The starting design was a 94-residue minibinder built of helices and strands, and it had no well-defined placement on its target, a bacterial HTH LytTR-type domain-containing protein. All structures and binding outcomes here were predicted by computer, and none was measured in an experiment.

Target sequence: MEYIESISDPRIFFRINRQMLINRNAVITIQPYFNRKVILELKVNSEEKAIVSRLKVSLFKEWLERK

Starting binder sequence: SNSGARVEVTIPPVDSLEELEDRALAIIIAAKKLGINAVINIERKKKGKKGKKFSASDLIDVIEKLGEYIPNLPERVKIIRFSDDYYRLEITAQ

Modelled complex:
Amino acid sequence: MEYIESISDPRIFFRINRQMLINRNAVITIQPYFNRKVILELKVNSEEKAIVSRLKVSLFKEWLERK
Amino acid sequence: SNSGARVEVTIPPVDSLEELEDRALAIIIAAKKLGINAVINIERKKKGKKGKKFSASDLIDVIEKLGEYIPNLPERVKIIRFSDDYYRLEITAQ
């Protein structure tokens, strides 16, 4: 793999906000949320909304695109 | 399978990661035998009380360690949630 420096250690968990780490394979949909955040639909039934912090949205999208 | 069915267990404060592993393992095995999801609430150490303080990194290490005993367990842990009182693991049966 020629490009490895910024994504050389992919994790199955990503911290989307201060209160939640989610598994890559739990994500069903990604939708815009107010204040430049993103809200996720997850495979598990959860009472709390899975909201990606504004400052982490770019990193989250990049993390999801890795194989 | 049962709509909304799951086993939910709270682990009281423990003194080591090894004890956490042992208690979590038992719950995960029981839930798997029943074919239902598991929710494990790991009670956080409170100031002035017994128990070990755990970080998010500690919890991920526990999950990966348990994966050595239970195939695909790390993939089954979908959410790790943090609150003032608990770390909460949401684990699917598959």

Each design was made from, and compared with, the best binder up to that point, called the template.

## Design 1: positions 75 and 81

With p.Glu75Asp/p.Arg81Gln, predicted affinity was lower. The pair shortened an acidic side chain in the binder's third helix and removed a positive charge from its third strand. The placement stayed uncertain, so no contact could account for the loss.

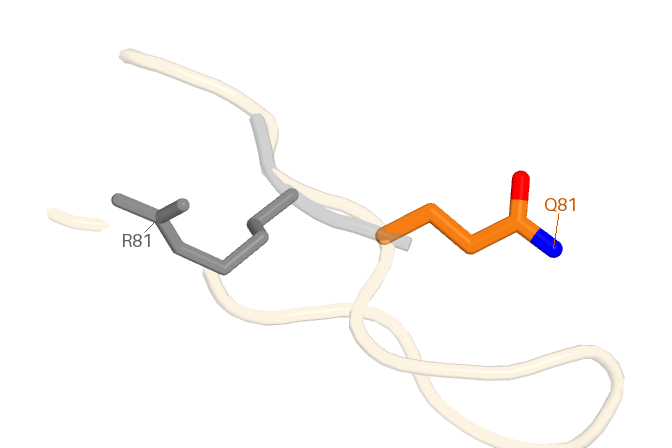
Close-up of p.Arg81Gln, with the old binder laid onto the new pose and no target residue near enough to draw; close-ups show old side chains in gray, new ones in orange and target residues in blue. The close-ups each come from a single predicted structure, whose polar contacts are dashed; some don't hold up in repeat predictions, and the text doesn't count them.

## Design 2: positions 79 and 81

The replacements p.Ile79Met/p.Arg81Pro ranked worse, again without a reliable pose. Both lay in the third strand. Methionine lacks the beta branch that favors strands, and proline cannot donate a backbone hydrogen bond, so the strand may have suffered.

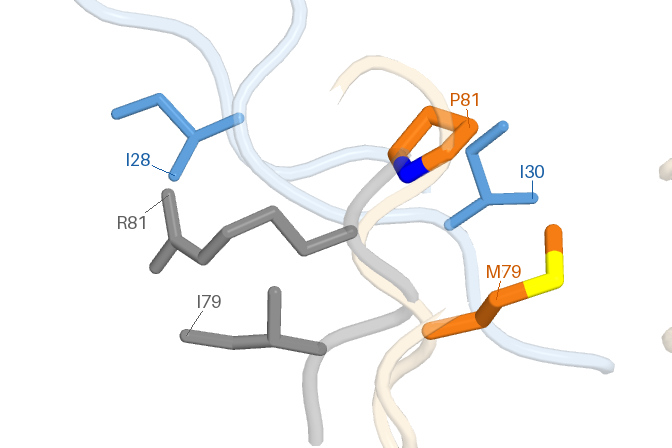
Close-up of p.Ile79Met/p.Arg81Pro with target Ile28 and Ile30, the old binder laid onto the new pose.

## Design 3: positions 80 and 81

The pair p.Ile80Pro/p.Arg81Tyr was predicted to diminish binding. It put a proline and an aromatic ring side by side in the third strand. Proline may have distorted that strand, but there was no dependable interface to inspect.

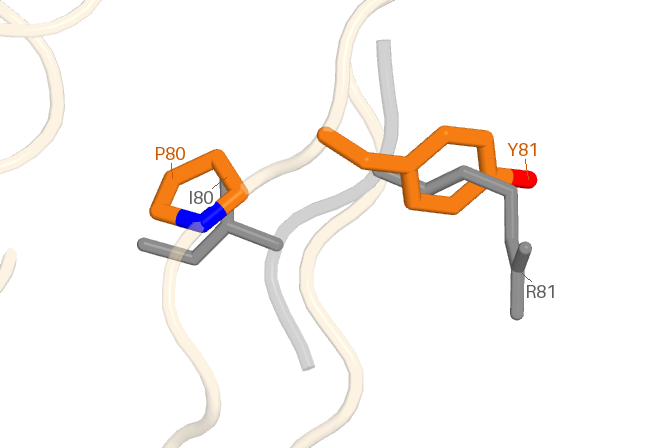
Close-up of p.Ile80Pro/p.Arg81Tyr, the old binder laid onto the new pose, with no target residue in range.

## Design 4: positions 74 and 79

Predicted affinity was lower for p.Pro74Ser/p.Ile79Gln. Serine replaced a rigid residue in the third helix, and glutamine made a hydrophobic strand position polar. The binder still did not settle, leaving the cause unclear.

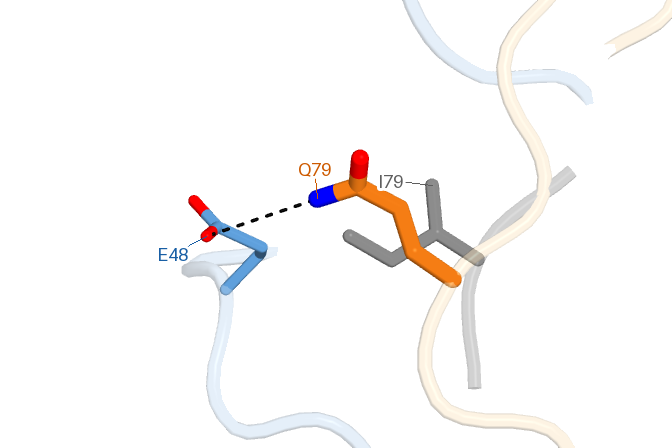
Close-up of p.Ile79Gln with target Glu48, the old binder laid onto the new pose.

## Design 5: positions 81 and 90

The design with p.Arg81Met/p.Glu90Asp ranked worse. It lost a charge in the third strand and shortened an acid in the fourth, and its pose was too uncertain to interpret.

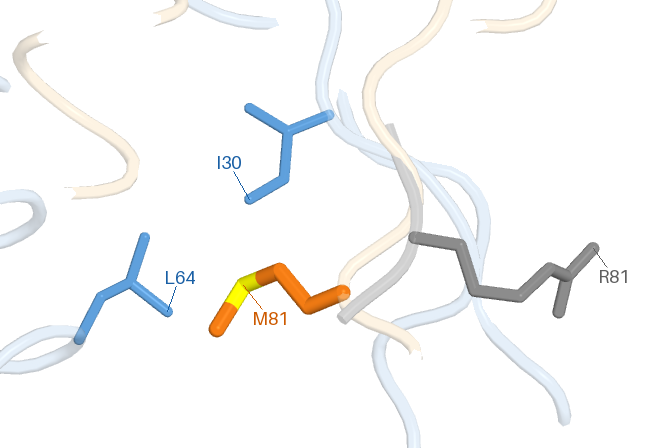
Close-up of p.Arg81Met with target Ile30 and Leu64, the old binder laid onto the new pose.

## Design 6: positions 75 and 82

Together, p.Glu75Asp/p.Phe82Pro were predicted to diminish binding. The shorter helix acid now came with a proline in place of an aromatic strand residue. No trustworthy contacts emerged, and the starting design remained the template.

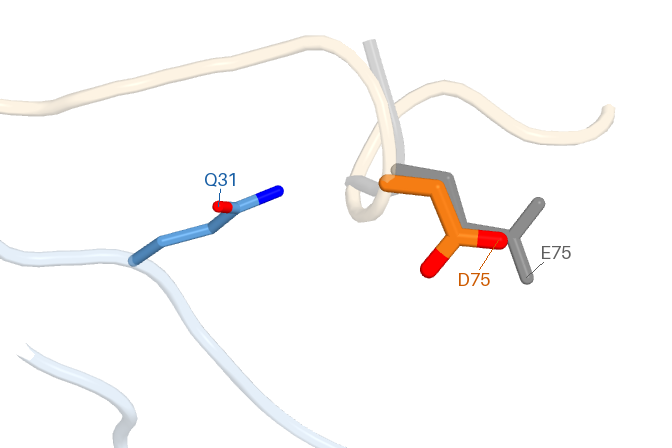
Close-up of p.Glu75Asp with target Gln31, the old binder laid onto the new pose.

## Design 7: positions 64 and 75

With p.Glu64Lys/p.Glu75Asp, predicted affinity was higher, and both replacements entered the template. The binder now had a defined pose. Its Asp75 made a hydrogen bond involving the backbone to target Asn25, while Lys64, a charge reversal in the second helix, had no consistent partner.

The third strand lay along the target, with binder Lys78 and Phe82 bonded backbone to backbone to target Asn23 and Gln19, respectively. Asp75 had also appeared in two designs that ranked worse, but it was never tried alone, so neither replacement could take sole credit.

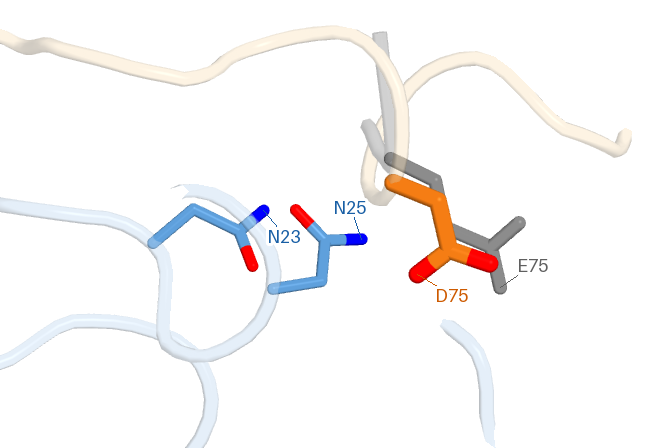
Close-up of p.Glu75Asp with target Asn23 and Asn25.

## Design 8: positions 64 and 81

The pair p.Lys64Asn/p.Arg81Gln ranked far worse, and the defined pose disappeared. Binder Arg81 had rested against target Met20 and Glu48, forming a salt bridge with the latter that neutral glutamine could not reproduce. This was a plausible cause, although Lys64, which had no regular contact, lost its charge too.

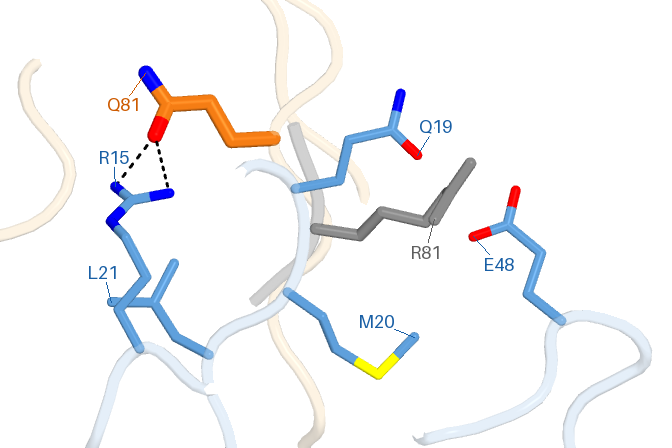
Close-up of p.Arg81Gln with target Arg15, Gln19, Met20, Leu21 and Glu48.

## Design 9: positions 71 and 82

Predicted affinity was much lower with p.Pro71Gln/p.Phe82Val. Binder Phe82 had lain against target Gln19 and Leu21, whereas Pro71 sat in a loop with no lasting target contact. The new design had no reliable pose, perhaps because valine covered too little surface, or because the loop had loosened.

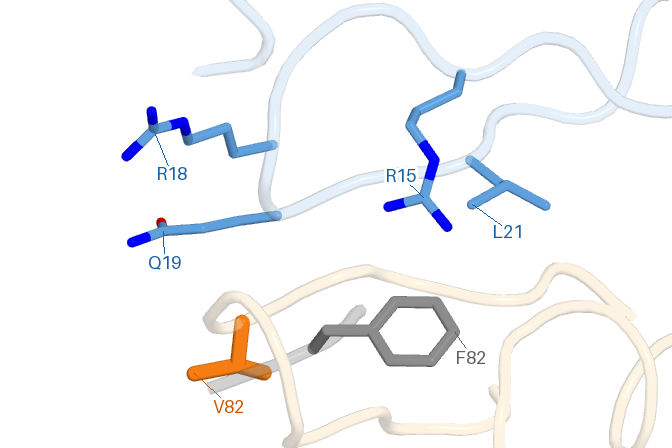
Close-up of p.Phe82Val with target Arg15, Arg18, Gln19 and Leu21, the variant laid onto the earlier design's pose.

## Design 10: positions 37 and 78

The replacements p.Asn37Arg/p.Lys78Leu were predicted to boost binding and were carried forward. Arg37, in the binder's second strand, only grazed target Val44, where asparagine had had no steady partner. Leu78 kept the backbone bond to target Asn23 and the packing against Asn25 and Ala26. It gave up lysine's hydrogen bond to Asn25 and leaned on target Lys43 instead of Val44.

Leucine may have suited this spot by offering nonpolar surface without a positive charge beside Lys43, though its effect was not isolated. The gain came even though binder Ala56 stopped packing against target Leu21, and binder Arg81 against target Glu48.

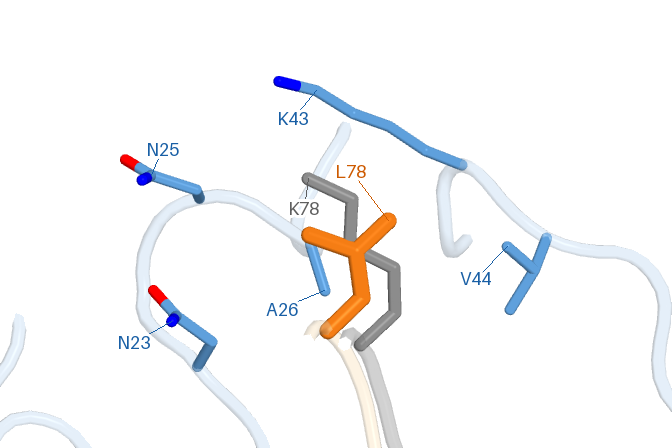
Close-up of p.Lys78Leu with target Asn23, Asn25, Ala26, Lys43 and Val44.

## Design 11: positions 81 and 82

The design carrying p.Arg81Ile/p.Phe82Ala ranked worse. Binder Arg81 had been hydrogen-bonded to target Ser46. In a shifted pose, Ile81 took over Phe82's backbone bond to target Gln19 and packed against Arg15, Gln19 and Leu21, while Ala82 scarcely reached Gln19.

The strand seemed to have slipped in register. Binder Asp75 and Val77 lost their bonds to target Asn25 and Asn23, and new packing, including binder Ile79 against target Phe13, apparently did not compensate.

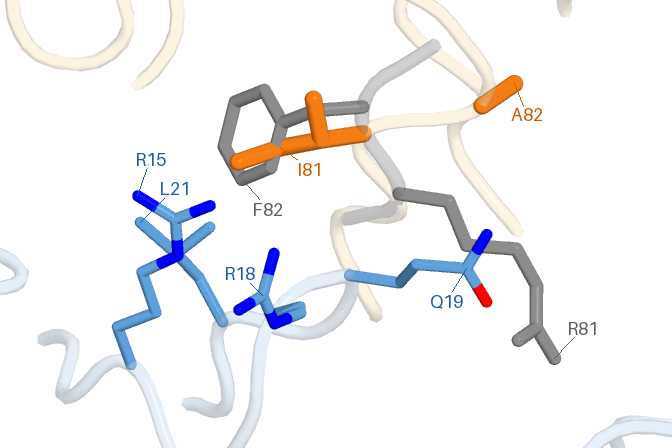
Close-up of p.Arg81Ile/p.Phe82Ala with target Arg15, Arg18, Gln19 and Leu21, the old binder laid onto the new pose.

## Design 12: positions 68 and 78

For p.Glu68Lys/p.Leu78Thr, predicted affinity was far lower. Binder Thr78 retained the backbone bond to target Asn23 and the contact with Ala26, and reached Val44, but no longer covered Asn25 or Lys43. A smaller, polar side chain may have filled the site poorly. The charge reversal at position 68 in the second helix could also have mattered, although neither residue there held a target contact.

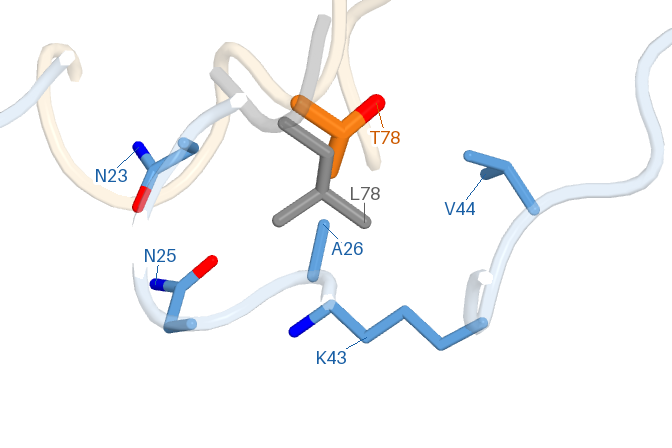
Close-up of p.Leu78Thr with target Asn23, Asn25, Ala26, Lys43 and Val44.

## Design 13: positions 4 and 79

The pair p.Gly4Asn/p.Ile79Val ranked better and became part of the template. Binder loop position 4 had no stable contact before or after. Binder Ile79 had touched target Leu42 and Val44, and the shorter valine touched only Val44. Valine preserved the beta branch and may have let the strand sit more comfortably, but the contacts alone did not explain the gain.

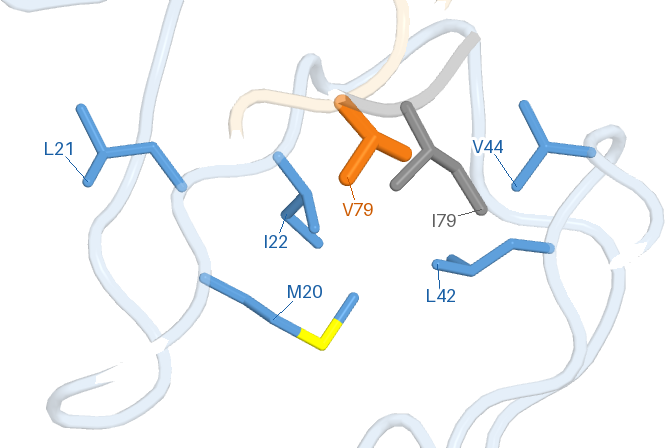
Close-up of p.Ile79Val with target Met20, Leu21, Ile22, Leu42 and Val44.

## Design 14: positions 75 and 78

Combining p.Asp75Gly/p.Leu78Phe was predicted to diminish binding sharply. The backbone-mediated bond from binder position 75 moved from target Asn25 to Asn23. Phe78 kept leucine's contacts and added packing against target Asn23 and Lys43, yet binder Val79 and Glu90 both lost target Val44. The ring may have crowded its neighbors away, or glycine may have weakened the short helix.

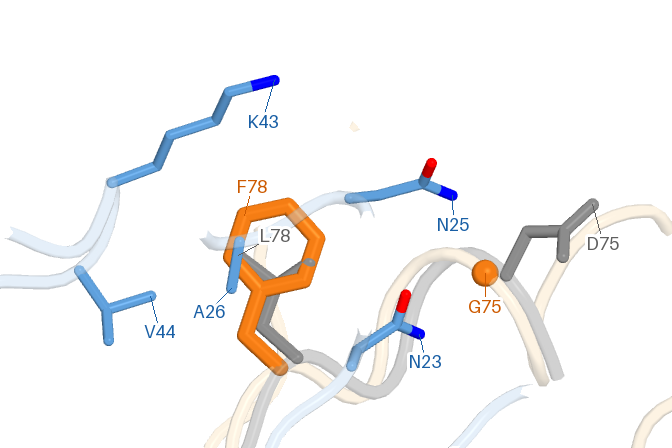
Close-up of p.Asp75Gly/p.Leu78Phe with target Asn23, Asn25, Ala26, Lys43 and Val44.

## Design 15: positions 61 and 64

With p.Asp61Ala/p.Lys64Asp, predicted affinity was essentially unchanged, and the template was kept. In the binder's second helix, Lys64 had by now come to touch target Asp9, while Asp64 had no regular partner, nor did either residue at position 61. Binder Asp75 gained a backbone-mediated bond to target Asn23. The Asp9 contact thus appeared dispensable, at least with a nearby acid removed.

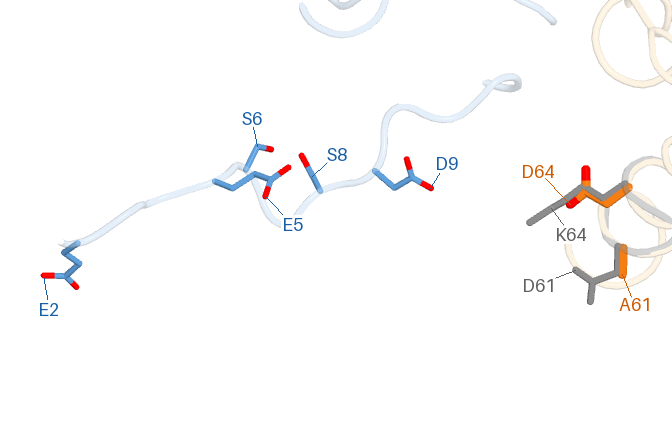
Close-up of p.Asp61Ala/p.Lys64Asp with target Glu2, Glu5, Ser6, Ser8 and Asp9.

## Design 16: positions 60 and 82

The replacements p.Ile60Phe/p.Phe82Asn ranked far worse and left no dependable pose. Binder Ile60, in the second helix, had nestled against target Phe13 and Leu21, and binder Phe82 had covered target Gln19 and Leu21. Extra bulk at one position and polarity at the other probably disturbed the same hydrophobic patch, in unknown proportions.

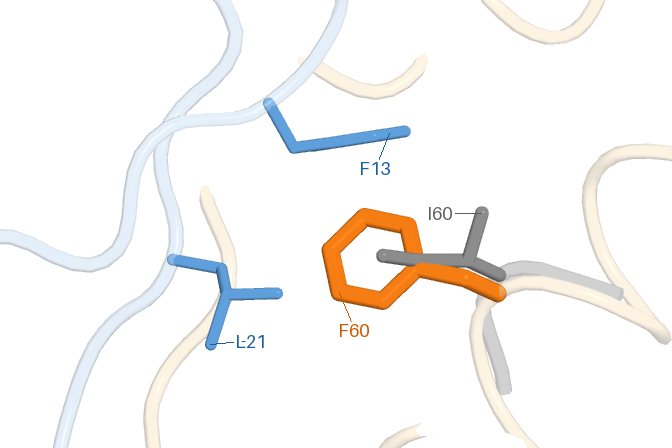
Close-up of p.Ile60Phe with target Phe13 and Leu21, the variant laid onto the earlier design's pose.

## Design 17: positions 74 and 81

Predicted affinity was much lower for p.Pro74Leu/p.Arg81Leu. Binder Leu74 kept proline's backbone bond to target Asn23 and added packing against Ile12. Binder Leu81 lay against target Met20 and Glu48 but lacked arginine's hydrogen bond to Ser46 and salt bridge to Glu48.

Binder Ile60 and Ile63 also lost target Phe13, and Ile60 lost Leu21. New contacts, including binder Ala56 and Phe82 with target Ile4, seemed a poor exchange.

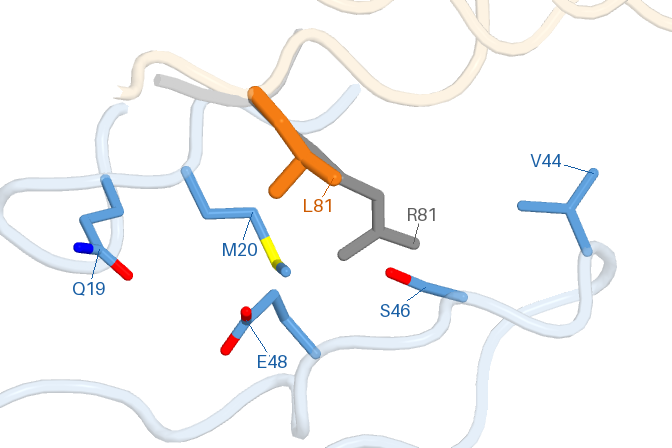
Close-up of p.Arg81Leu with target Gln19, Met20, Val44, Ser46 and Glu48.

## Design 18: positions 81 and 87

The pair p.Arg81Ala/p.Tyr87Gln was predicted to diminish binding greatly, and the placement became uncertain. Alanine could supply neither of binder Arg81's polar links to target Ser46 and Glu48. Tyr87, in the binder's fourth strand, had no consistent target contact but might have supported the fold.

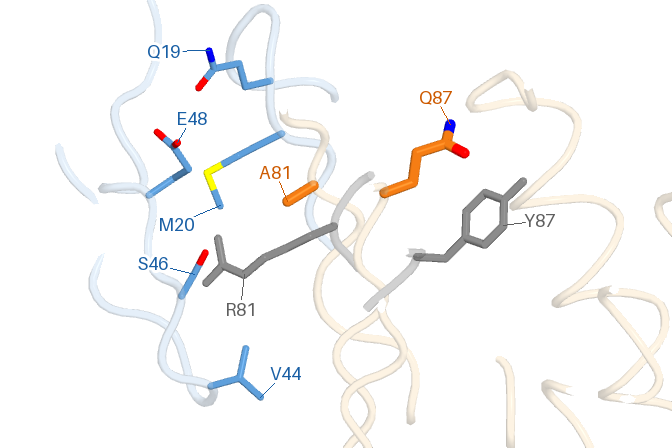
Close-up of p.Arg81Ala/p.Tyr87Gln with target Gln19, Met20, Val44, Ser46 and Glu48.

## The resulting binder

Design 13 was the best overall, ranking far better than the start and having a confidently predicted interface. It carried p.Gly4Asn/p.Asn37Arg/p.Glu64Lys/p.Glu75Asp/p.Lys78Leu/p.Ile79Val.

Final binder sequence: SNSNARVEVTIPPVDSLEELEDRALAIIIAAKKLGIRAVINIERKKKGKKGKKFSASDLIDVIKKLGEYIPNLPDRVLVIRFSDDYYRLEITAQ

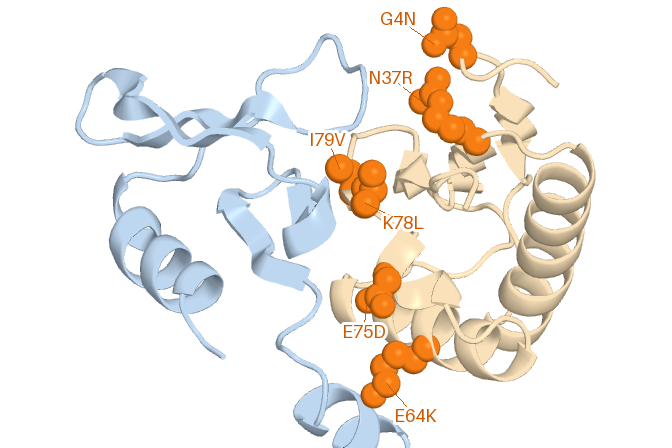
The final complex, with the target in pale blue, the binder in pale orange and side chains that differ from the start as orange spheres.

The predictions favored a binder strand paired with the target's backbone, with binder Leu78, Ile80 and Phe82 bonded to target Asn23, Leu21 and Gln19, respectively. Just before that strand, binder Pro74 and Val77 made backbone-mediated bonds to target Asn23, as Asp75 did to Asn25.

Target Phe13 and Leu21 formed a hydrophobic patch, covered by small or aliphatic side chains at binder positions 56, 60, 63, 77 and 80 and an aromatic ring at 82. Binder position 78 fared best with a medium-sized leucine against target Asn25, Ala26 and Val44, and position 79 with a compact valine that shared Val44 with binder Glu90. Position 81 favored arginine, whose long, positive side chain reached target Ser46 and Glu48.

The predictions argued against prolines in the pairing strand, loss of Arg81 or Phe82, threonine or phenylalanine at 78, glycine at 75 and added bulk at 60. Since every replacement came with a partner, these were preferences inferred from pairs.